Biochemist: The target is a bacterial DUF3224 domain-containing protein, or possibly one domain of it. The site is mostly strands, with some adjoining loops.

Target sequence: MTQHAKGSFEVKIIPQSPTTDSTLGRMDIDKTYHGDLEAHATGTMLTAMGSGQGNGVYVAVERVTGALAGKSGSFALAHKGVMDNGAQSLVITIVPESGTGALAGITGSLNIIIKDGGHFYTLDYTLPQ

Starting nanobody: QVQLQESGGGLVQAGGSLRLSCAASGTLSSNNTMGWYRQAPGKEREFVATIDSGGSTTYADSVKGRFTISRDNAKNTVYLQMNSLKPEDTAVYYCAVADDPDGYLVNIRVYWGQGTQVTVSS

Computed backbone of the complex, before any changes:
């Protein structure tokens, strides 16, 4: 049975040394999740820019450690965000078999919502019984 | 187009202080993070400190308690107050800004300054 979590987060993006190709980027990610997910995450983001404004891709992985609806453990997320002539798509999924502790066996997906300058998430997930 | 200009570097004795400034010209969104990085000769550029538009800060362990990052949002300027300087702090210090106008990271832009030299003599 799919369960639903929601809340807010803060994210810090820490650029790494520039590359010789100015269309490619690498950053560290540091996040704090609040709400149904009470956790801290670290990860890495890679970017590639296309020609003209509104074209590019990012990919990222992060490990989230804390509590989800009171269950302690960790899991990893994988991100792919695409901007194609201003049209945005974003897919964030739980990495298979990345769950630990009470979160072992977790599967699901996460959505990001930007509202009134704030960062919010929804997480649709399933745990083994 | 955003351009960054660092200032405030120089030669200082160990135990001394310096204050770096970095002014951003051009248009930044309200969702940006400013930071300082440094590169010693023969080493990779390393993170020193960041401050987001809401004032939340992060520091490298090697500088905690000695360095303070701050910003003036009206002037799009970031500062680094460096106290209790050590010879190990000798490096070129770079300003960086990560601007994320959409908040989803897909359209993030990162700008770098040209750097300012800090030399700490023993």
């Amino acid at each position: 049975m799919t369960q639903h979590a929601k809340g807010s987060f803060e994210v810090k993006i820490i650029p790494q040394s520039p590359t010789t190709d100015s269309t490619l980027g690498r950053m560290d990610i540091d996040k704090t999740y609040h709400g149904d997910l009470e956790a801290h995450a670290t990860g890495t983001m890679l970017t590639a820019m296309g020609s003209g404004q509104g074209n590019g891709v990012y990919v990222a992985v992060e490990r989230v450690t804390g509590a989800l609806a009171g269950k302690s453990g960790s899991f990893a997320l994988a991100h792919k965000g695409v901007m194609d002539n201003g049209a945005q798509s974003l897919v964030i999924t739980i990495v298979p078999e990345s769950g630990t502790g009470a979160l072992a066996g977790i599967t699901g997906s996460l959505n990001i919502i930007i509202k009134d300058g704030g960062h919010f998430y929804t997480l649709d997930y399933t745990l083994p019984q | 187009q955003v351009q960054l200009q660092e200032s405030g570097g120089g030669l200082v004795q160990a135990g001394g202080s310096l204050r770096l400034s970095c002014a951003a010209s051009g248009t930044l969104s309200s969702n940006n993070t400013m930071g300082w990085y440094r590169q010693a000769p023969g080493k990779e550029r390393e993170f020193v400190a960041t401050i987001d538009s809401g004032g939340s800060t992060t520091y490298a362990d090697s500088v905690k308690g000695r360095f303070t990052i701050s910003r003036d949002n009206a002037k799009n300027t970031v500062y680094l107050q460096m106290n209790s300087l050590k010879p190990e702090d000798t490096a070129v210090y770079y300003c960086a800004v990560a601007d994320d106008p959409d908040g989803y990271l897909v359209n993030i832009r990162v700008y770098w300054g040209q750097g300012t030299q800090v030399t700490v003599s023993s």

How should I read the answers?

Structural biologist: Every structure and outcome is computed, not measured. Numbering is sequential along each chain, with no antibody scheme. Substitutions are always in the binder, and each round is compared with the reference, the best design so far.

Biochemist: How does Thr33→Pro/Thr57→Trp/Leu105→Tyr compare with the start?

Structural biologist: Its predicted affinity matches closely. In CDR3, Tyr105 keeps leucine's contacts with target Ile13, Met45 and Tyr58 and adds Val11, so a ring seems to fit. Trp57 gains a backbone hydrogen bond to target Lys12, while Pro33 makes no lasting contact. The start remains the reference.

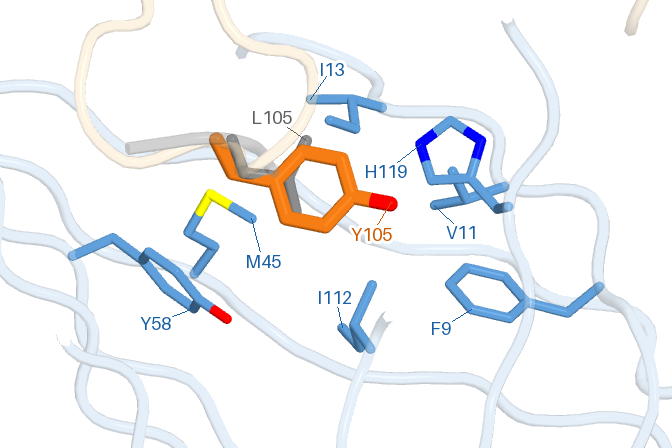
Leu105→Tyr near target Val11, Ile13, Met45 and Tyr58, with the old side chain gray, the new orange and the target blue. Throughout, dashed lines are the polar contacts of just the one model drawn; the text goes by what most predictions agree on, which may be fewer bonds.

Biochemist: Is the binder worse after Thr58→Asp?

Structural biologist: No, it is predicted to bind about the same. This CDR2 threonine hydrogen-bonds to target Lys12; aspartate, despite its complementary charge, only grazes it.

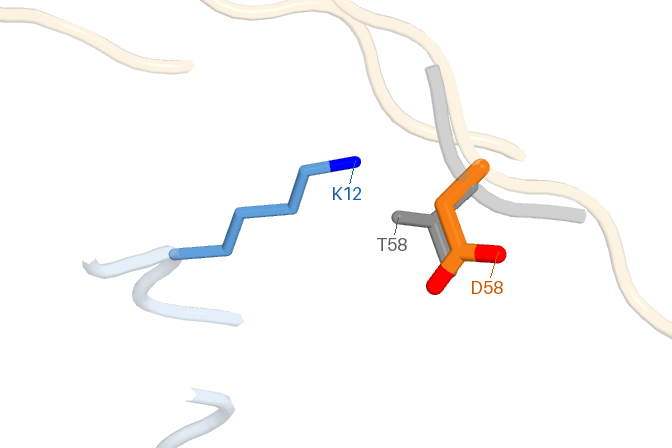
Thr58→Asp beside target Lys12.

Biochemist: Predict the consequence of Tyr104→Leu.

Structural biologist: Probably no change in engagement. Leucine still rests against target Ile112 and Ile114 but loses tyrosine's Gln88 contact and hydrogen bond to the Ile114 backbone, suggesting both are dispensable.

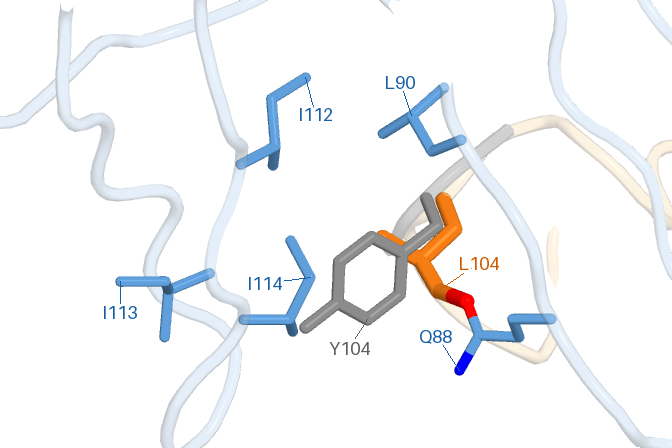
Tyr104→Leu near target Gln88, Ile112 and Ile114.

Biochemist: Does Thr57→Gln tighten or loosen the complex?

Structural biologist: Neither, in the model. Threonine only brushes target Lys12, and glutamine finds no steady partner, so little seems at stake.

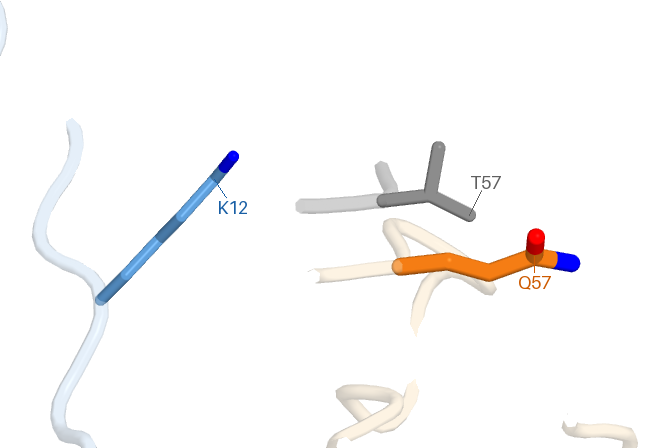
Thr57→Gln near target Lys12.

Biochemist: What happens with Ser56→Gln/Tyr104→Phe?

Structural biologist: Predicted binding is roughly unchanged. Gln56 leans on target Lys12 where serine made a hydrogen bond. Phe104 lacks the hydroxyl that bonded to target Ile114, but keeps the ring's packing and adds Ile113.

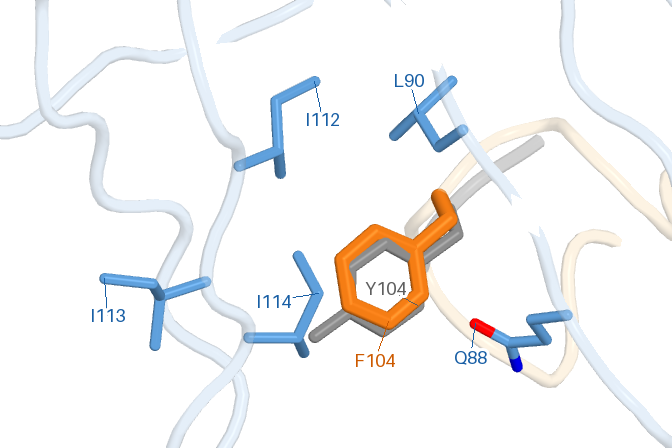
Tyr104→Phe near target Gln88, Ile112, Ile113 and Ile114.

Biochemist: Estimate the effect of Thr33→Asn/Leu105→Gly.

Structural biologist: It likely maintains binding. Glycine gives up most of leucine's hydrophobic packing. However, Asn33 in CDR1 turns a faint contact with target Ile13 into a hydrogen bond to its backbone, and binder Thr50 and Ala98 settle against target Ile14 and Pro15, respectively, perhaps compensating.

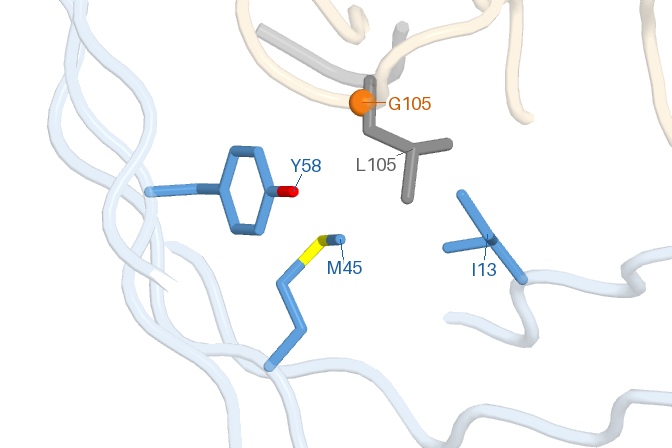
Leu105→Gly near target Ile13, Met45 and Tyr58.

Biochemist: How does Asp102→Ile compare?

Structural biologist: It closely matches the reference in predicted affinity. Isoleucine packs against target Met83, which aspartate hardly reaches, but binder Ser56 and Tyr104 lose their hydrogen bonds. The reference is still the start.

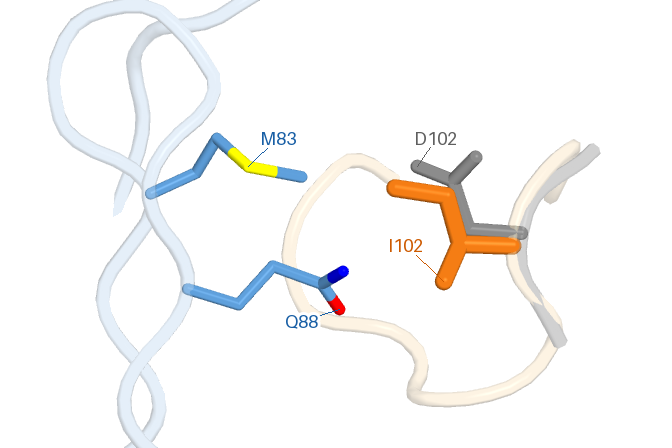
Asp102→Ile near target Met83 and Gln88.

Biochemist: Is the binder worse after Thr58→Asp/Ala98→Val/Tyr104→Val?

Structural biologist: No, it is predicted to bind better, and becomes the reference. Asp58 now forms a salt bridge with target Lys12. Val98 in CDR3 packs against target Ile13 and Pro15, where alanine only skimmed Pro15. Val104 retains just target Ile114, and binder Tyr37, Phe47 and Ser56 lose interactions. Since Asp58 alone changes little, valine filling hydrophobic space at 98 is a plausible contributor, but it is not isolated.

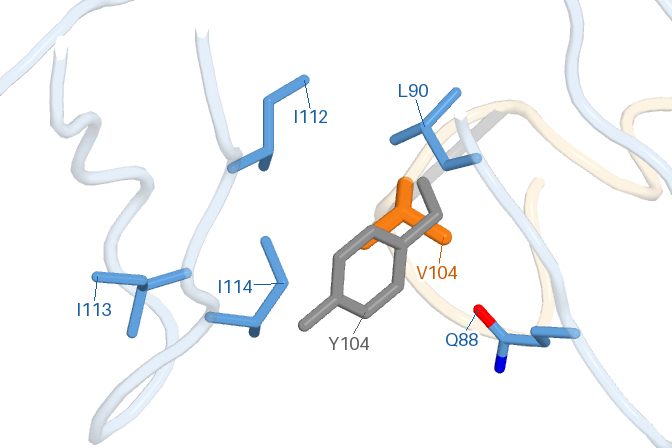
Tyr104→Val near target Gln88, Ile112 and Ile114.

Biochemist: Predict the consequence of Ile108→Arg.

Structural biologist: Probably weaker engagement. Isoleucine in CDR3 covers target Ile13, Met27 and Met45; arginine keeps only Ile13. Binder Gly103 also loses its backbone hydrogen bond to target His119. A long, charged side chain seems ill suited to this greasy patch.

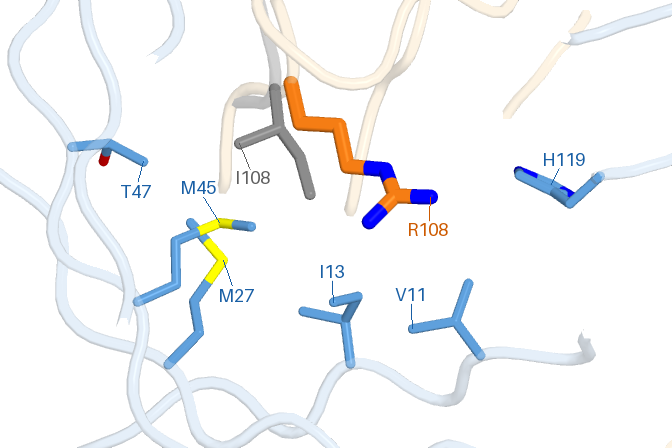
Ile108→Arg near target Ile13, Met27 and Met45.

Biochemist: Does Leu105→Arg/Ile108→Met/Arg109→His tighten or loosen the complex?

Structural biologist: It loosens the modelled complex. Arg105 gains target Val11 but leaves Met45 and Tyr58, Met108 misses target Met27, and His109 loses arginine's packing against target Met49. Binder Gly103 again loses its hydrogen bond. Thinner hydrophobic coverage may be responsible, though no single substitution can be blamed.

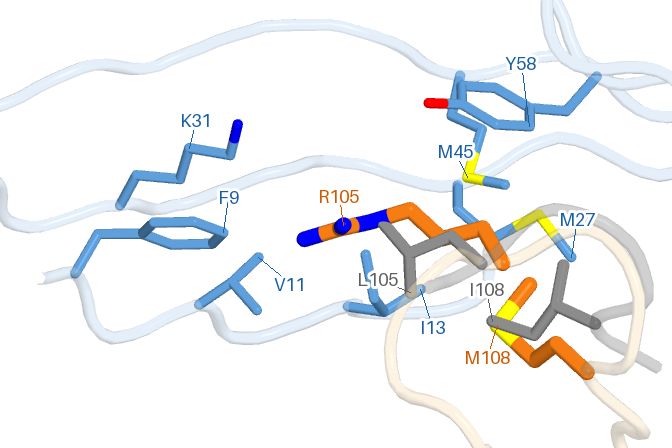
Leu105→Arg/Ile108→Met near target Val11, Ile13, Met27, Met45 and Tyr58.

Biochemist: What happens with Val104→Ala?

Structural biologist: Very little, by prediction. Alanine scarcely reaches target Ile114, where valine packs, further suggesting that bulk is optional here.

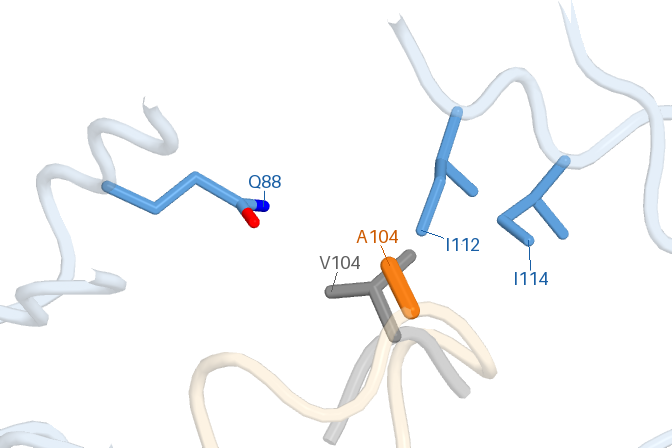
Val104→Ala beside target Ile114.

Biochemist: Estimate the effect of Asp102→Gln/Val106→Asp.

Structural biologist: It likely maintains binding. Gln102, like aspartate, only brushes the target. Asp106 keeps valine's contacts with target Tyr58, Gly81, Val82 and Met83. Tolerating a charge there is surprising; its similar size may help. The round 8 design remains the reference.

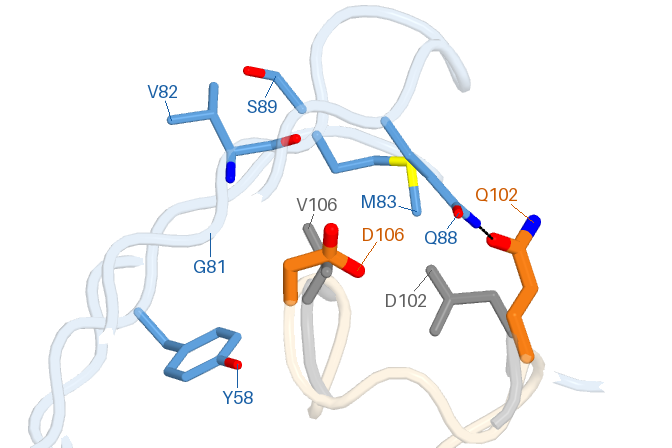
Val106→Asp/Asp102→Gln near target Tyr58, Gly81, Val82 and Met83.

Biochemist: How does Asp102→Gly compare?

Structural biologist: It is predicted to outperform the reference by a wide margin, and replaces it. Residue 102 itself only trades a faint contact with target Met83 for one with Ile114. But binder Leu105 leaves target Ile13 and Met45 and packs against Phe9, Val11 and His119. Glycine's backbone freedom may let CDR3 reseat. Removing the charge seems insufficient, since the isoleucine and glutamine variants bring no gain.

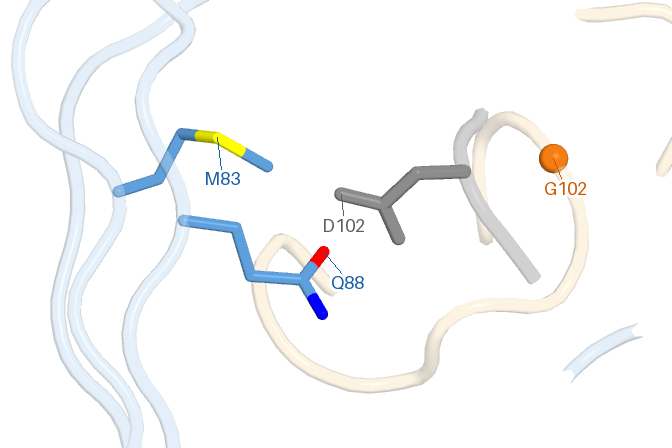
Asp102→Gly near target Met83 and Gln88.

Biochemist: Is the binder worse after Val98→Leu/Gly102→Leu/Gly103→Ser?

Structural biologist: Yes, it is predicted to bind worse. Leu98 keeps valine's partners, Leu102 merely grazes target Met83, and Ser103 loses glycine's backbone hydrogen bond to target His119. Replacing both glycines may restrict the loop, though the effects are not separated.

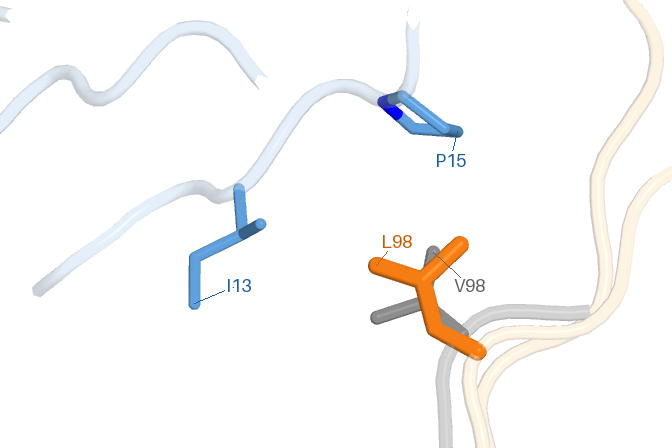
Val98→Leu beside target Ile13 and Pro15.

Biochemist: Predict the consequence of Thr27→Asn/Val104→Thr.

Structural biologist: Probably stronger engagement, and this becomes the reference. Asn27 in CDR1 skims target Gln53, as threonine does. Thr104 exchanges packing against target Ile114 for light contact with Met83, Gln88 and Ile114, and binder Arg109 leaves target Gln53. These contacts do not explain the gain.

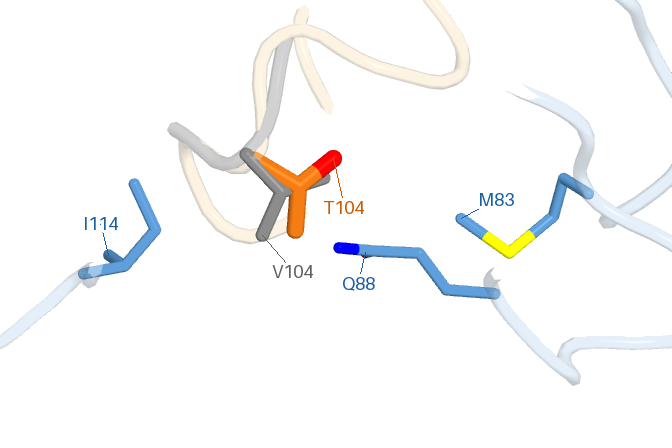
Val104→Thr near target Met83, Gln88 and Ile114.

Biochemist: Does Asn107→Arg tighten or loosen the complex?

Structural biologist: It loosens the modelled complex. Both side chains pack against target Met83, but binder Leu105 slips from target Phe9, Val11 and His119 back to Ile13, Met45 and Tyr58. The larger, charged residue may disturb how CDR3 sits.

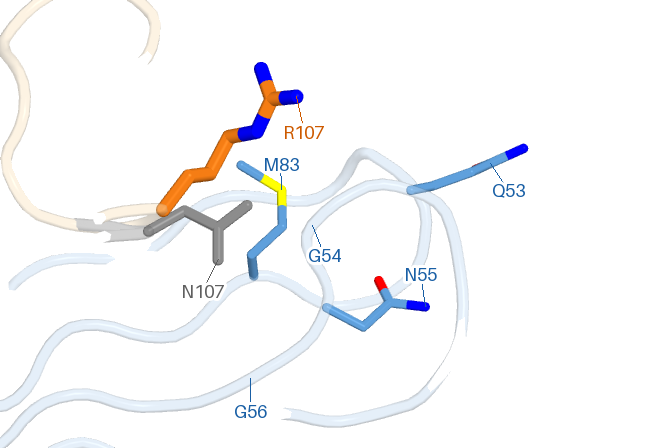
Asn107→Arg near target Gly54, Asn55 and Met83.

Biochemist: What happens with Thr104→Val/Val106→Ala?

Structural biologist: Predicted binding gets weaker. Val106 nestles among target Tyr58, Gly81, Val82, Met83, Gln88 and Leu90; alanine keeps only Val82. Val104 packs more firmly than threonine against target Met83 and Gln88, yet binder Leu105 slips back again. An underfilled pocket is plausible, although the reversal at 104 may contribute.

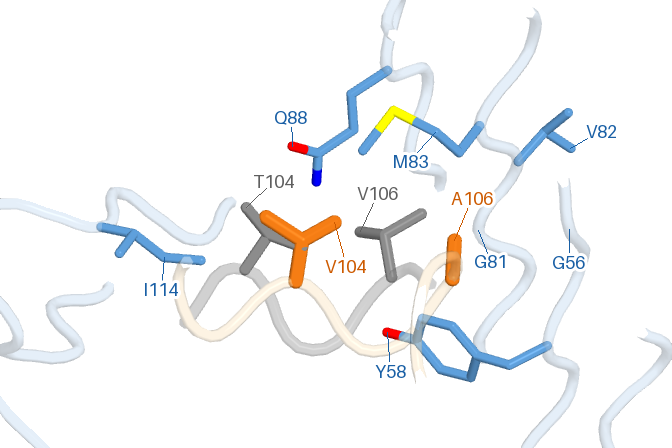
Val106→Ala/Thr104→Val near target Tyr58, Val82, Met83 and Gln88.

Biochemist: Estimate the effect of Thr104→Val/Val106→Ala/Asn107→Arg.

Structural biologist: It likely impairs binding severely. Ala106 again holds only target Val82, and binder Leu105 leaves target Phe9, Val11 and His119. Val104 packs against target Ile114 and Arg107 adds target Gly54, evidently without compensating. The penalties of the previous two rounds appear to accumulate.

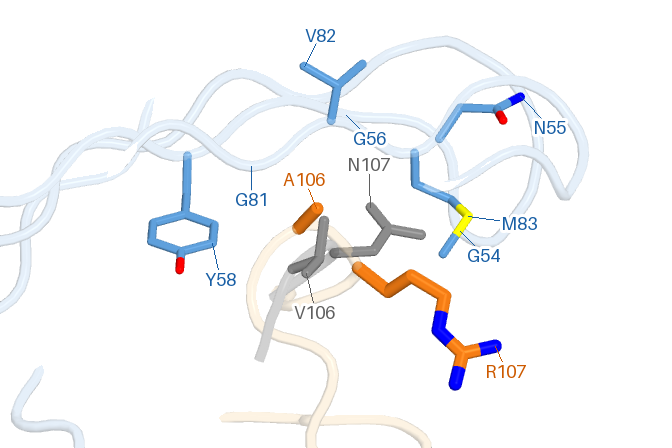
Val106→Ala/Asn107→Arg near target Gly54, Tyr58, Val82 and Met83.

Biochemist: Which design is best overall?

Structural biologist: That of round 15, carrying Thr27→Asn/Thr58→Asp/Ala98→Val/Asp102→Gly/Tyr104→Thr. It is predicted to bind far better than the start, with a confidently modelled interface.

Final sequence: QVQLQESGGGLVQAGGSLRLSCAASGNLSSNNTMGWYRQAPGKEREFVATIDSGGSTDYADSVKGRFTISRDNAKNTVYLQMNSLKPEDTAVYYCAVVDDPGGTLVNIRVYWGQGTQVTVSS

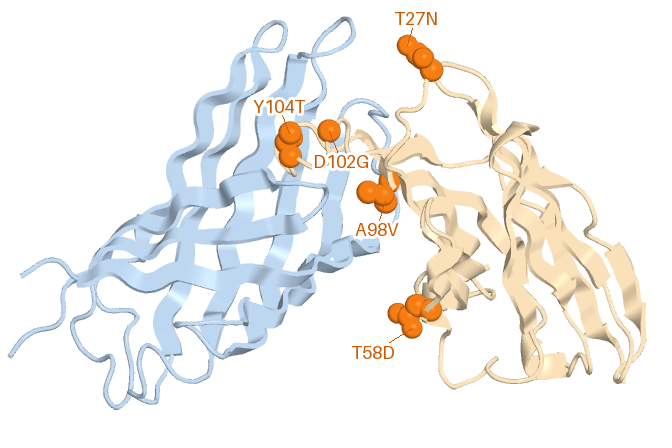
The final complex, with the target pale blue, the binder pale orange and side chains that differ from the start as orange spheres.

Biochemist: So what does this target want from a binder?

Structural biologist: The predictions favor a largely hydrophobic CDR3 spread over the strands: Val98 on target Ile13 and Pro15, Leu105 on target Phe9, Val11 and His119, a valine-sized residue at 106 beside target Tyr58 and Met83, and Ile108 on target Ile13, Met27 and Met45. Glycine at 102 has the clearest individual support, and Gly103 offers its backbone to target His119.

Around that core, the best model has binder Asp58 pairing with target Lys12, Arg109 lying against target Met49, and Tyr37, Val110 and Trp112 covering target Pro15. Binder position 104 tolerates varied sizes, with threonine in the best design.

The predictions disfavor arginine at binder 107 or 108. Less certainly, because they come with other substitutions, they disfavor alanine at 106, replacing both glycines, and changing 105, 108 and 109 together.